Side-chain changes in a minibinder against an SseB N-terminal domain protein

The binder covers a patch made of an exposed strand edge, a neighbouring cluster of hydrophobic side chains, and the end of a short helix with the loop that follows it. That surface belongs to an SseB protein N-terminal domain-containing protein from Tumebacillus, and the binder is a 74-residue miniprotein. Every structure and binding change described here comes from computation, with nothing measured at the bench.

Target sequence: MEGGCRLDESHEHVVVPLDQALLQAQQDPKLEPHFYRQLFQSNLYVLGHIESARIEEDGTVCPSDNSTIYLTHFEVGGETVLPVFSASDHLRSLFDAEPTCILLRATNIFASATPDVKIVLNPGTAVGKAFTHADIQTYLNGSD

Starting binder: SRYELRIYRHRGRIRLVPVPEGEEYQPDPDEEPEELSIEEAERELGMSLEALARMFGGLDEELQEVLRQLRRAR

Predicted starting complex, target first:
């Protein structure tokens, strides 16, 4: 059980169920499918911004129903990494100023990943996990 | 094992490149990335070097070491 904010009312000490599910799967590999089910149902915080879809030849901005969401990726050690966070507290602890971040469904984030992208959940924490291209494909196949 | 940190923006991505002291790093000319100072990168991201080390330290030991070295120098 958690004592967090309104978004985390379902948790007591672990900030979100996803963190707890990850810790359990680390202790018992038979619980890995439970972790993936929780991940499938989760929203994740991600760094990014929203832009208009296009600008017309005469400088006119197209209607906003075609807005594009851009996610901030990092290139580290020859790999492209997309950091994602299970709770705002994991993200806020990293920032001196208000970050530009977006809350998105995990399914949308994972579906947007190109083959060269590694998704890293809660990087630098005890509840972190890196997802290779194969892991991402496993997630997407199981989302049905 | 001393490193210099080079930071670039490339197609909306932030590239963090630890470069061993005395070595040269030249990005692929076809990429044409924009080099950022550490201050520019911190300002754009809203993160300190310490936060970057926490976020990526488990992913790249050279990067963790260069970030540690930069903190010690100041």
């Amino acid at each position: 059980m958690e004592g967090g904010c309104r978004l985390d009312e379902s948790h007591e000490h672990v900030v979100v169920p996803l963190d707890q599910a990850l810790l359990q799967a680390q202790q018992d590999p038979k619980l890995e499918p439970h972790f993936y089910r929780q991940l499938f149902q989760s929203n994740l915080y991600v760094l990014g911004h929203i832009e208009s879809a296009r600008i017309e030849e005469d400088g006119t901005v197209c209607p906003s129903d075609n807005s594009t969401i851009y996610l901030t990726h990092f290139e580290v050690g020859g790999e492209t990494v997309l950091p994602v966070f299970s709770a705002s507290d994991h993200l806020r602890s990293l920032f001196d100023a208000e970050p530009t971040c977006i809350l998105l469904r995990a399914t949308n984030i994972f579906a947007s990943a190109t083959p060269d992208v590694k998704i890293v959940l809660n990087p630098g924490t005890a509840v972190g996990k890196a997802f290779t291209h194969a892991d991402i494909q496993t997630y997407l196949n199981g989302s049905d | 094992s001393r490193y210099e940190l080079r930071i670039y923006r490339h197609r909306g991505r932030i590239r963090l490149v630890p470069v061993p002291e005395g070595e040269e790093y030249q990005p692929d000319p076809d990429e044409e990335p924009e080099e950022l100072s550490i201050e520019e990168a911190e300002r754009e991201l809203g993160m300190s070097l310490e936060a970057l080390a926490r976020m990526f330290g488990g992913l790249d030991e050279e990067l963790q070491e260069v970030l540690r070295q930069l903190r010690r120098a100041r």

In the starting model, the binder's second strand pairs with the target's strand at H73 and E75. The binder's second helix lies across target F74, V76, V81, P83, L94 and P123. Each variant is made from the best design so far and compared with it, beginning with the starting binder.

With M47D, predicted affinity falls steeply. Binder M47 sits in a loop and rests against target L94 and F95, whereas the aspartate version cannot be placed reliably on the target. A likely reason is that a short, charged side chain gives up the hydrophobic contact and is costly to shield from water.

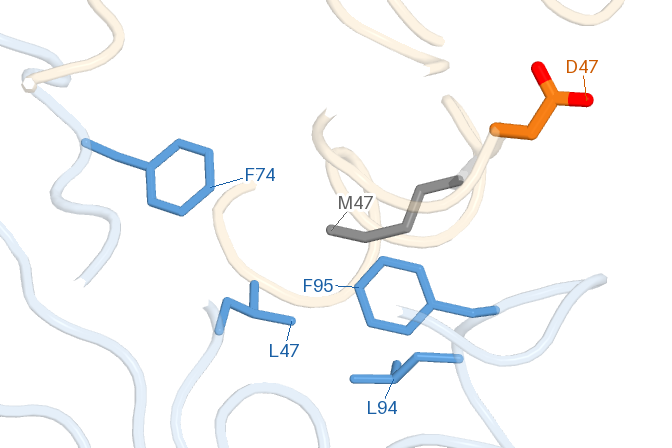
M47D near target L47, F74, L94 and F95, with the old side chain gray, the new one orange and target residues blue. Dashes in these pictures mark polar contacts in a single prediction; the discussion ignores those that don't recur across predictions.

R54K leaves predicted affinity about level. In the binder's second helix, arginine hydrogen-bonds to the backbone of target S93 and lies against L94. Lysine keeps the L94 contact but loses the hydrogen bond, and binder L59 loses its contact with target V81. The hydrogen bond appears dispensable, but the change offers no gain and is not kept.

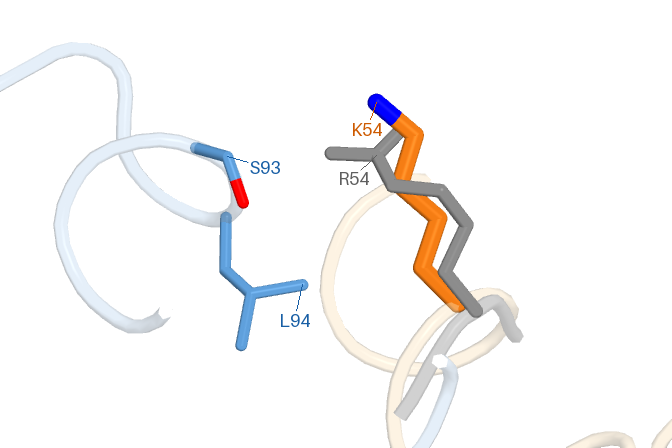
R54K beside target S93 and L94.

Next is L16E, and predicted affinity falls a long way. Binder L16, in the second strand, makes a backbone hydrogen bond with target E75, and with glutamate there is no dependable binding arrangement. Glutamate has the same backbone groups, so that contact alone doesn't explain the loss. The leucine side chain may help hold the binder's strand in place.

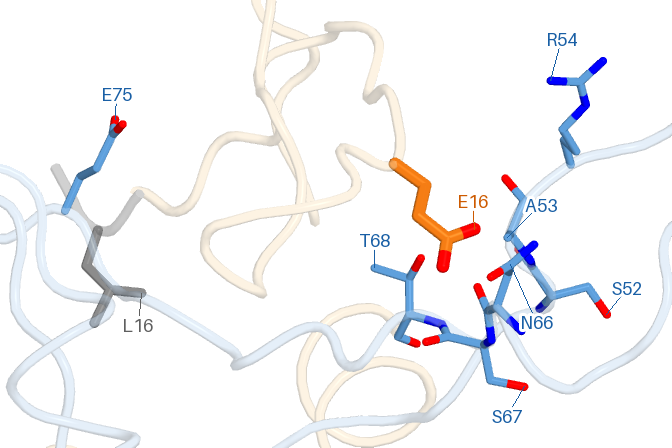
L16E laid onto the earlier design's pose, with target S52, A53, R54, N66, S67, T68 and E75.

Combining L16S with M55R makes predicted affinity fall sharply, and the model finds no convincing complex. Binder M55 normally reaches from the second helix to target F74, P83 and P123, a nonpolar setting that should suit arginine poorly. Serine also removes the leucine from the pairing strand, so either change could be responsible.

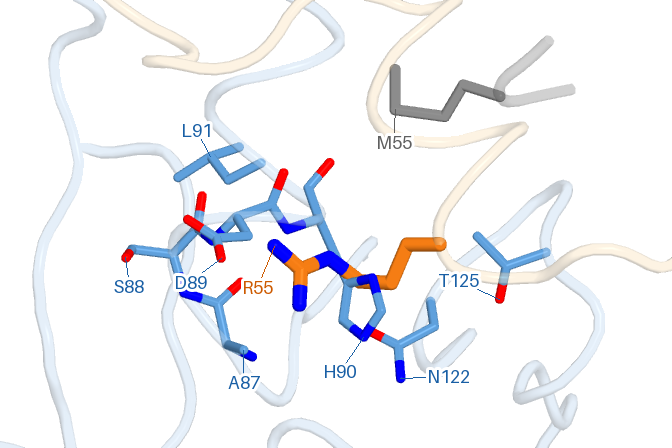
M55R laid onto the earlier design's pose, with target residues including H90, L91, N122 and T125.

For L59S, the fall in predicted affinity is large. Binder L59, in the second helix, covers target V81, and the serine variant has no trustworthy placement. Serine is probably too small and polar to shield that valine.

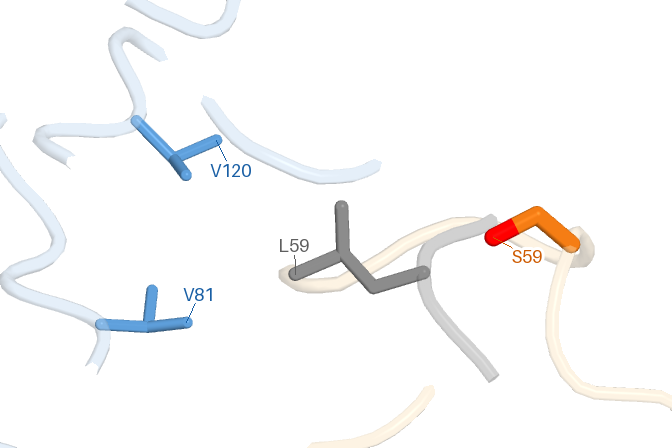
L59S laid onto the earlier design's pose, near target V81 and V120.

L16N brings a steep fall in predicted affinity. The modelled complex becomes too uncertain to show whether the backbone bond to target E75 survives. Asparagine is uncharged and close to leucine in size, which suggests that this binder position needs hydrophobic character and that charge was not the only trouble with glutamate.

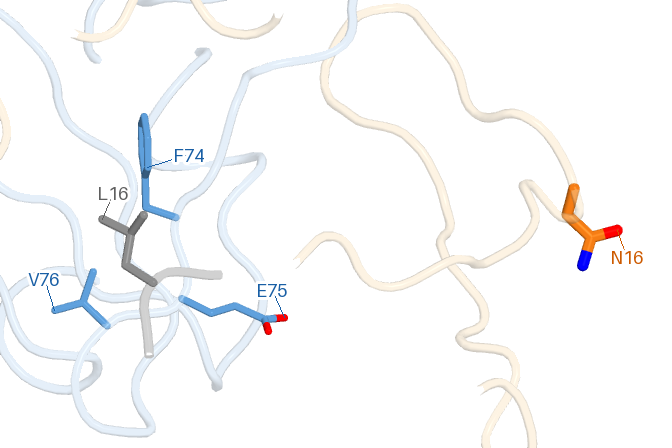
L16N laid onto the earlier design's pose, beside target F74, E75 and V76.

When M55T and F56I are made together, predicted affinity falls heavily. At binder position 55, threonine still touches target P83 and P123 but no longer reaches F74. Its neighbour F56 spans target F74, V76 and V81, of which isoleucine keeps only F74. Binder L52 picks up a contact with F74, apparently without making up the difference. Both replacements are smaller and beta-branched, so they may underfill the interface and suit the helix less well, though their effects can't be separated.

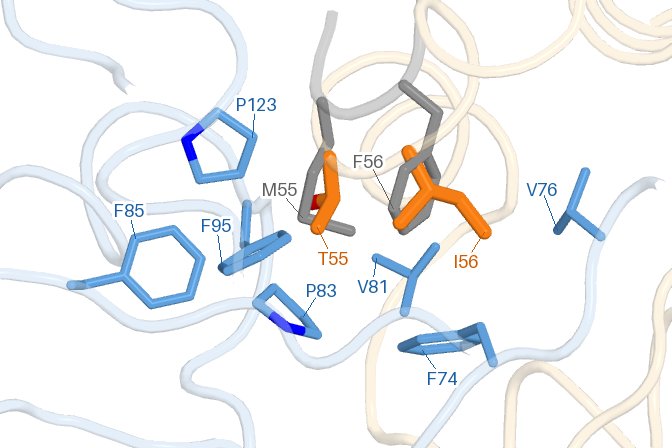
M55T and F56I among target F74, V76, V81, P83, F85, F95 and P123.

The pair R15K and L16K makes predicted affinity fall. Binder R15 gives up its salt bridge with target E75, and K15 only grazes target D65 and N66. K16 trades the backbone bond with E75 for hydrogen bonds to target P63 and D65. The whole binder shifts: its L5 and I7 now meet target F74, its R6 pairs with E75, and its R13 loses target H73, E75 and D116. Keeping a positive charge at 15 is thus not enough to preserve the original arrangement when L16 is also replaced.

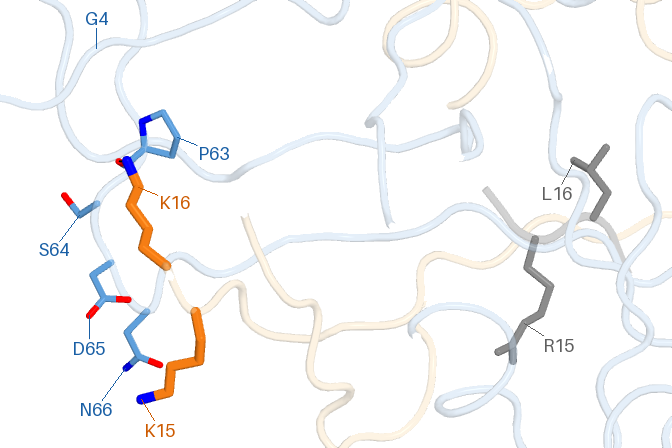
R15K and L16K, with the old binder laid onto the new pose, near target G4, P63, S64, D65 and N66.

Predicted affinity falls far with I14T plus M55Q, and no credible docking remains. Binder I14 pairs through its backbone with target H73 and E75, and both it and M55 press their side chains onto target F74. Putting polar groups on both sides of that ring is a plausible cause, but neither change is tested alone.

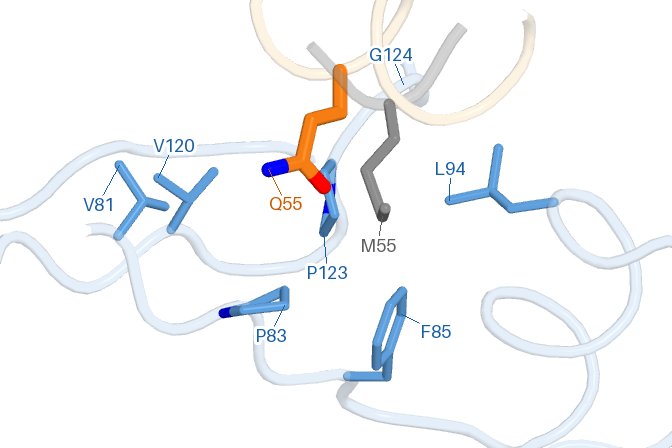
M55Q with target V81, P83, F85, L94, V120, P123 and G124.

With I14V, predicted affinity holds steady. Valine keeps the backbone bonds to target H73 and E75 and the contact with F74, although binder D60 stops resting on target V76. A slightly smaller residue seems acceptable here when it is still hydrophobic and suited to a strand. The best design so far keeps its isoleucine.

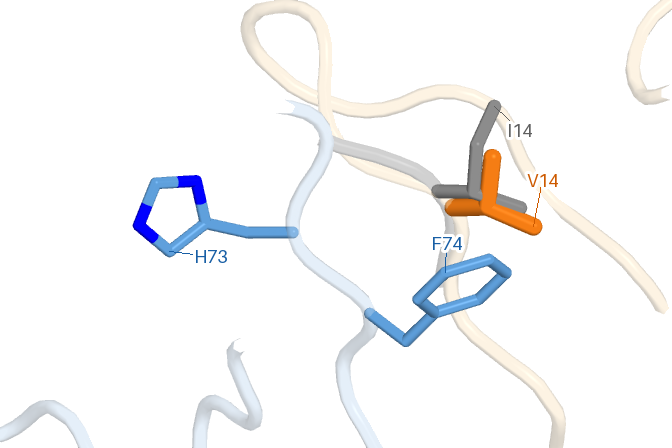
I14V against target H73 and F74.

F56Y sends predicted affinity into a steep fall. The binder's phenylalanine fits against target F74, V76 and V81, while the tyrosine variant has no well-defined bound position. The only addition is a hydroxyl, which probably lacks room or a hydrogen-bond partner in this nonpolar spot.

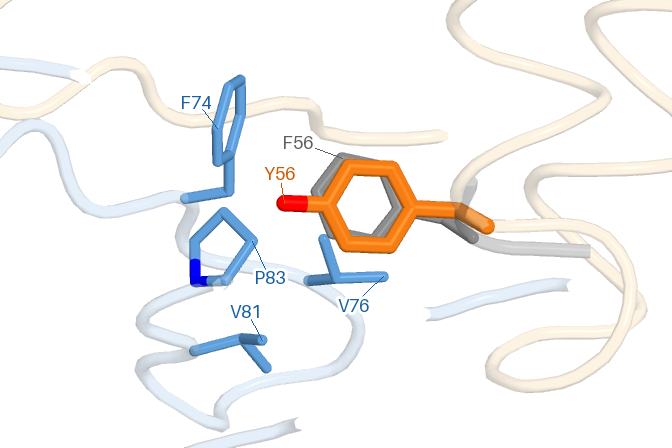
F56Y among target F74, V76, V81 and P83.

After M55Y, predicted affinity falls greatly, and the model cannot settle on a complex. The binder's flexible methionine can thread between target F74, P83 and P123. A rigid ring with a polar tip is likely the wrong shape for that space.

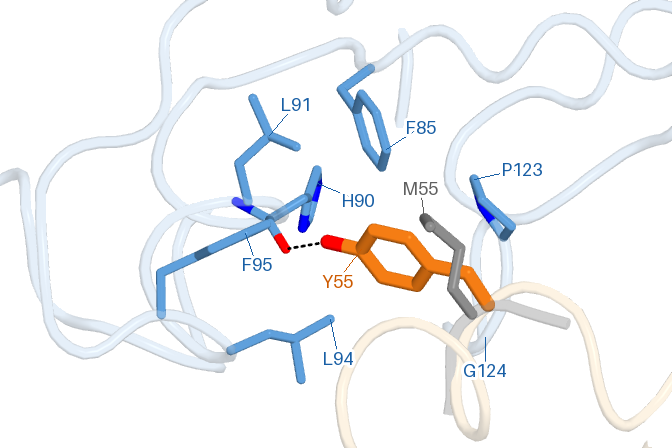
M55Y with target residues including F85, L94, F95 and P123.

A51L with L63S produces a large fall in predicted affinity and leaves the docking unresolved. Binder A51, in the second helix, sits against target L94, and binder L63, in the third, against target V76. Leucine may crowd the first site, serine may leave the second uncovered, or both.

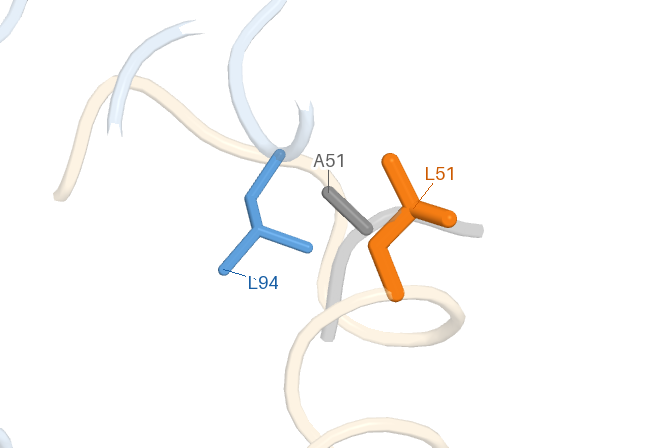
A51L next to target L94.

R13S together with L59Y leaves predicted affinity essentially unchanged. In the binder's second strand, serine still touches target H73 and E75 but loses arginine's hydrogen bond to T80 and salt bridge with D116. Tyrosine at binder 59 keeps target V81 and also reaches V76 and K118. The broader packing may offset the lost polar bonds, or both changes may matter little. Neither is carried forward.

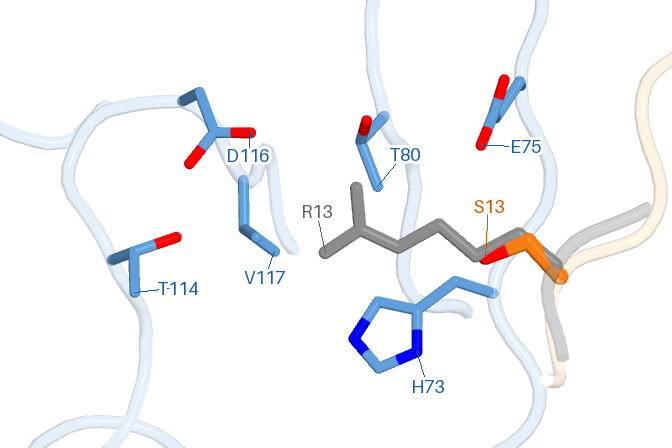
R13S near target H73, E75, T80, T114, D116 and V117.

With A51G and G58D, predicted affinity rises. Glycine at binder 51 only brushes target L94, where alanine rested firmly, and binder position 58 has no consistent target contact before or after. The contacts don't explain the gain, and neither change can be credited alone. Both lie in the second helix, so they might adjust how it sits. This variant becomes the best design so far.

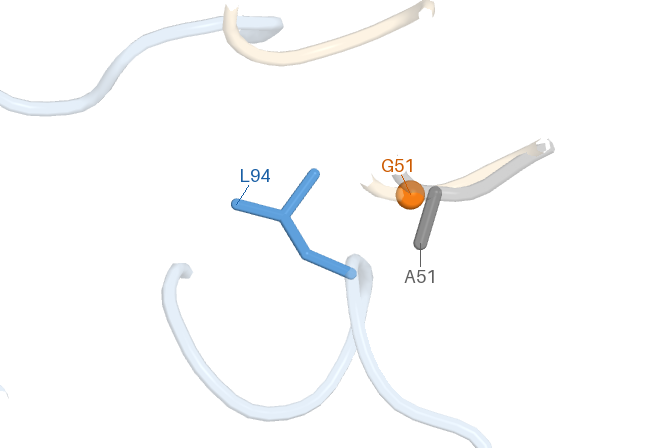
A51G next to target L94.

Adding E62R makes predicted affinity rise. Neither side chain at this spot in the binder's third helix holds a lasting contact with the target, and binder D60 and L63 actually stop packing against target V76. Any benefit therefore looks indirect, perhaps from easing repulsion among the binder's nearby acidic residues. E62R joins A51G and G58D in the best design so far.

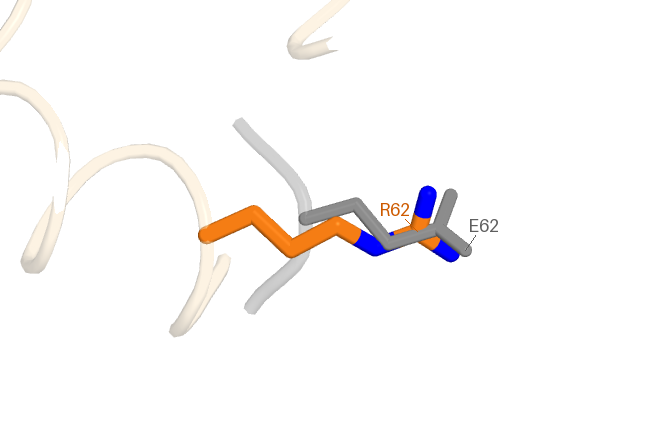
E62R, with no target residue close enough to be drawn.

On that background, L16Q with L59K makes predicted affinity fall sharply, with no reliable model of the complex. Binder L16 supplied a backbone bond to target E75, and L59 covered target V81. Each change swaps a leucine for a polar side chain at a position that has already proved sensitive, so both are suspects.

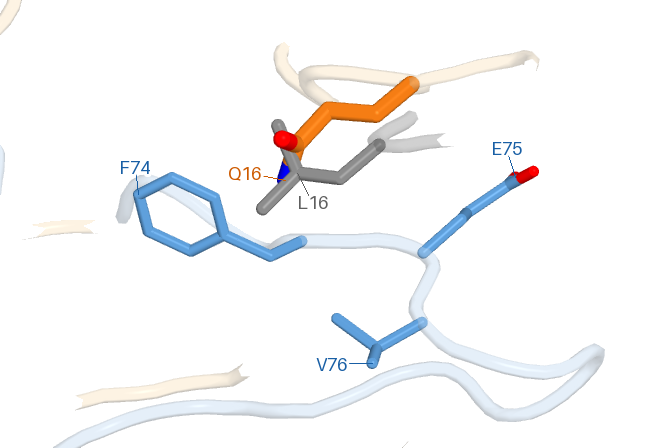
L16Q beside target F74, E75 and V76.

P33V makes no appreciable difference to predicted affinity. Neither proline nor valine in this binder loop stays in touch with the target. Binder H10 gains a packing contact with target E75, to no evident benefit, and the change is left out.

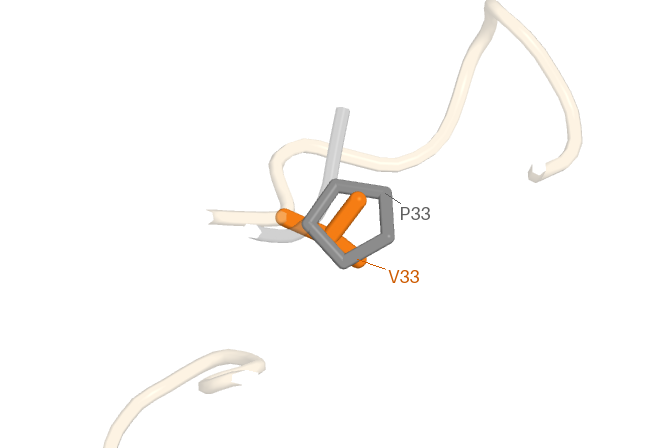
P33V, with no target residue near enough to be drawn.

For L16A with R54K, predicted affinity falls by a wide margin. Alanine at binder 16 is left with only a faint contact with target E75 in place of the backbone bond, while lysine at binder 54 keeps target L94 and loses the bond to S93. R54K alone was about neutral in the starting binder, so L16A is the likelier cause. Position 16 seems to need bulk as well as nonpolar character.

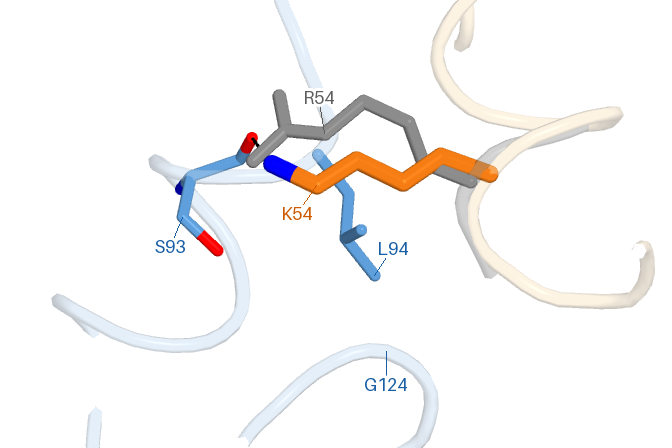
R54K near target S93, L94 and G124.

The overall best design carries A51G, G58D and E62R. Its predicted affinity is far above that of the starting binder, and its interface is modelled with confidence. The strand pairing and central packing persist, with hydrogen bonds also running from binder H10 to target E75 and from binder S48 to target D96.

Final binder: SRYELRIYRHRGRIRLVPVPEGEEYQPDPDEEPEELSIEEAERELGMSLEGLARMFGDLDERLQEVLRQLRRAR

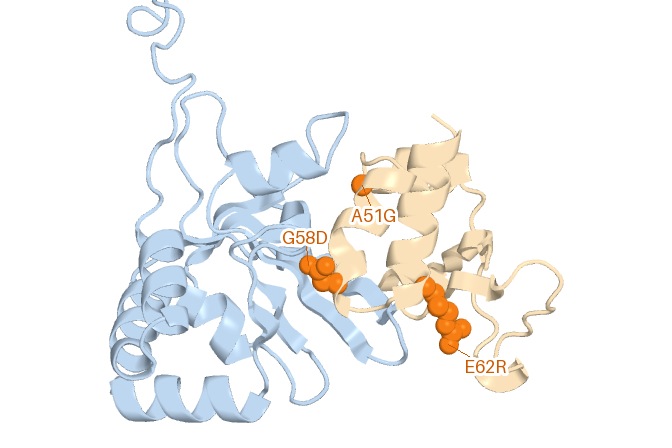
The whole final complex, with the target pale blue, the binder pale orange and the side chains that differ from the start as orange spheres.

For this target, the predictions favor a binder strand that pairs with target H73 and E75, with isoleucine or valine at binder 14 against F74 and leucine at 16. Binder R15 supplies a salt bridge to target E75, though its value is never isolated. Beside the strand, they favor closely fitted hydrophobic side chains: binder M55 against target F74, P83 and P123, F56 against F74, V76 and V81, and M47 by F95. Binder 59 does well with a large residue over target V81, either leucine or, alongside R13S, tyrosine.

The polar bonds from binder R13 and R54 look more negotiable, and the predicted gains come from the G51 and D58 pair and from R62, which have little or no direct contact with the target. The predictions argue against polar or small residues at binder 16, aspartate at 47, serine at 59, tyrosine at 55 or 56, and shrinking 55 and 56 together.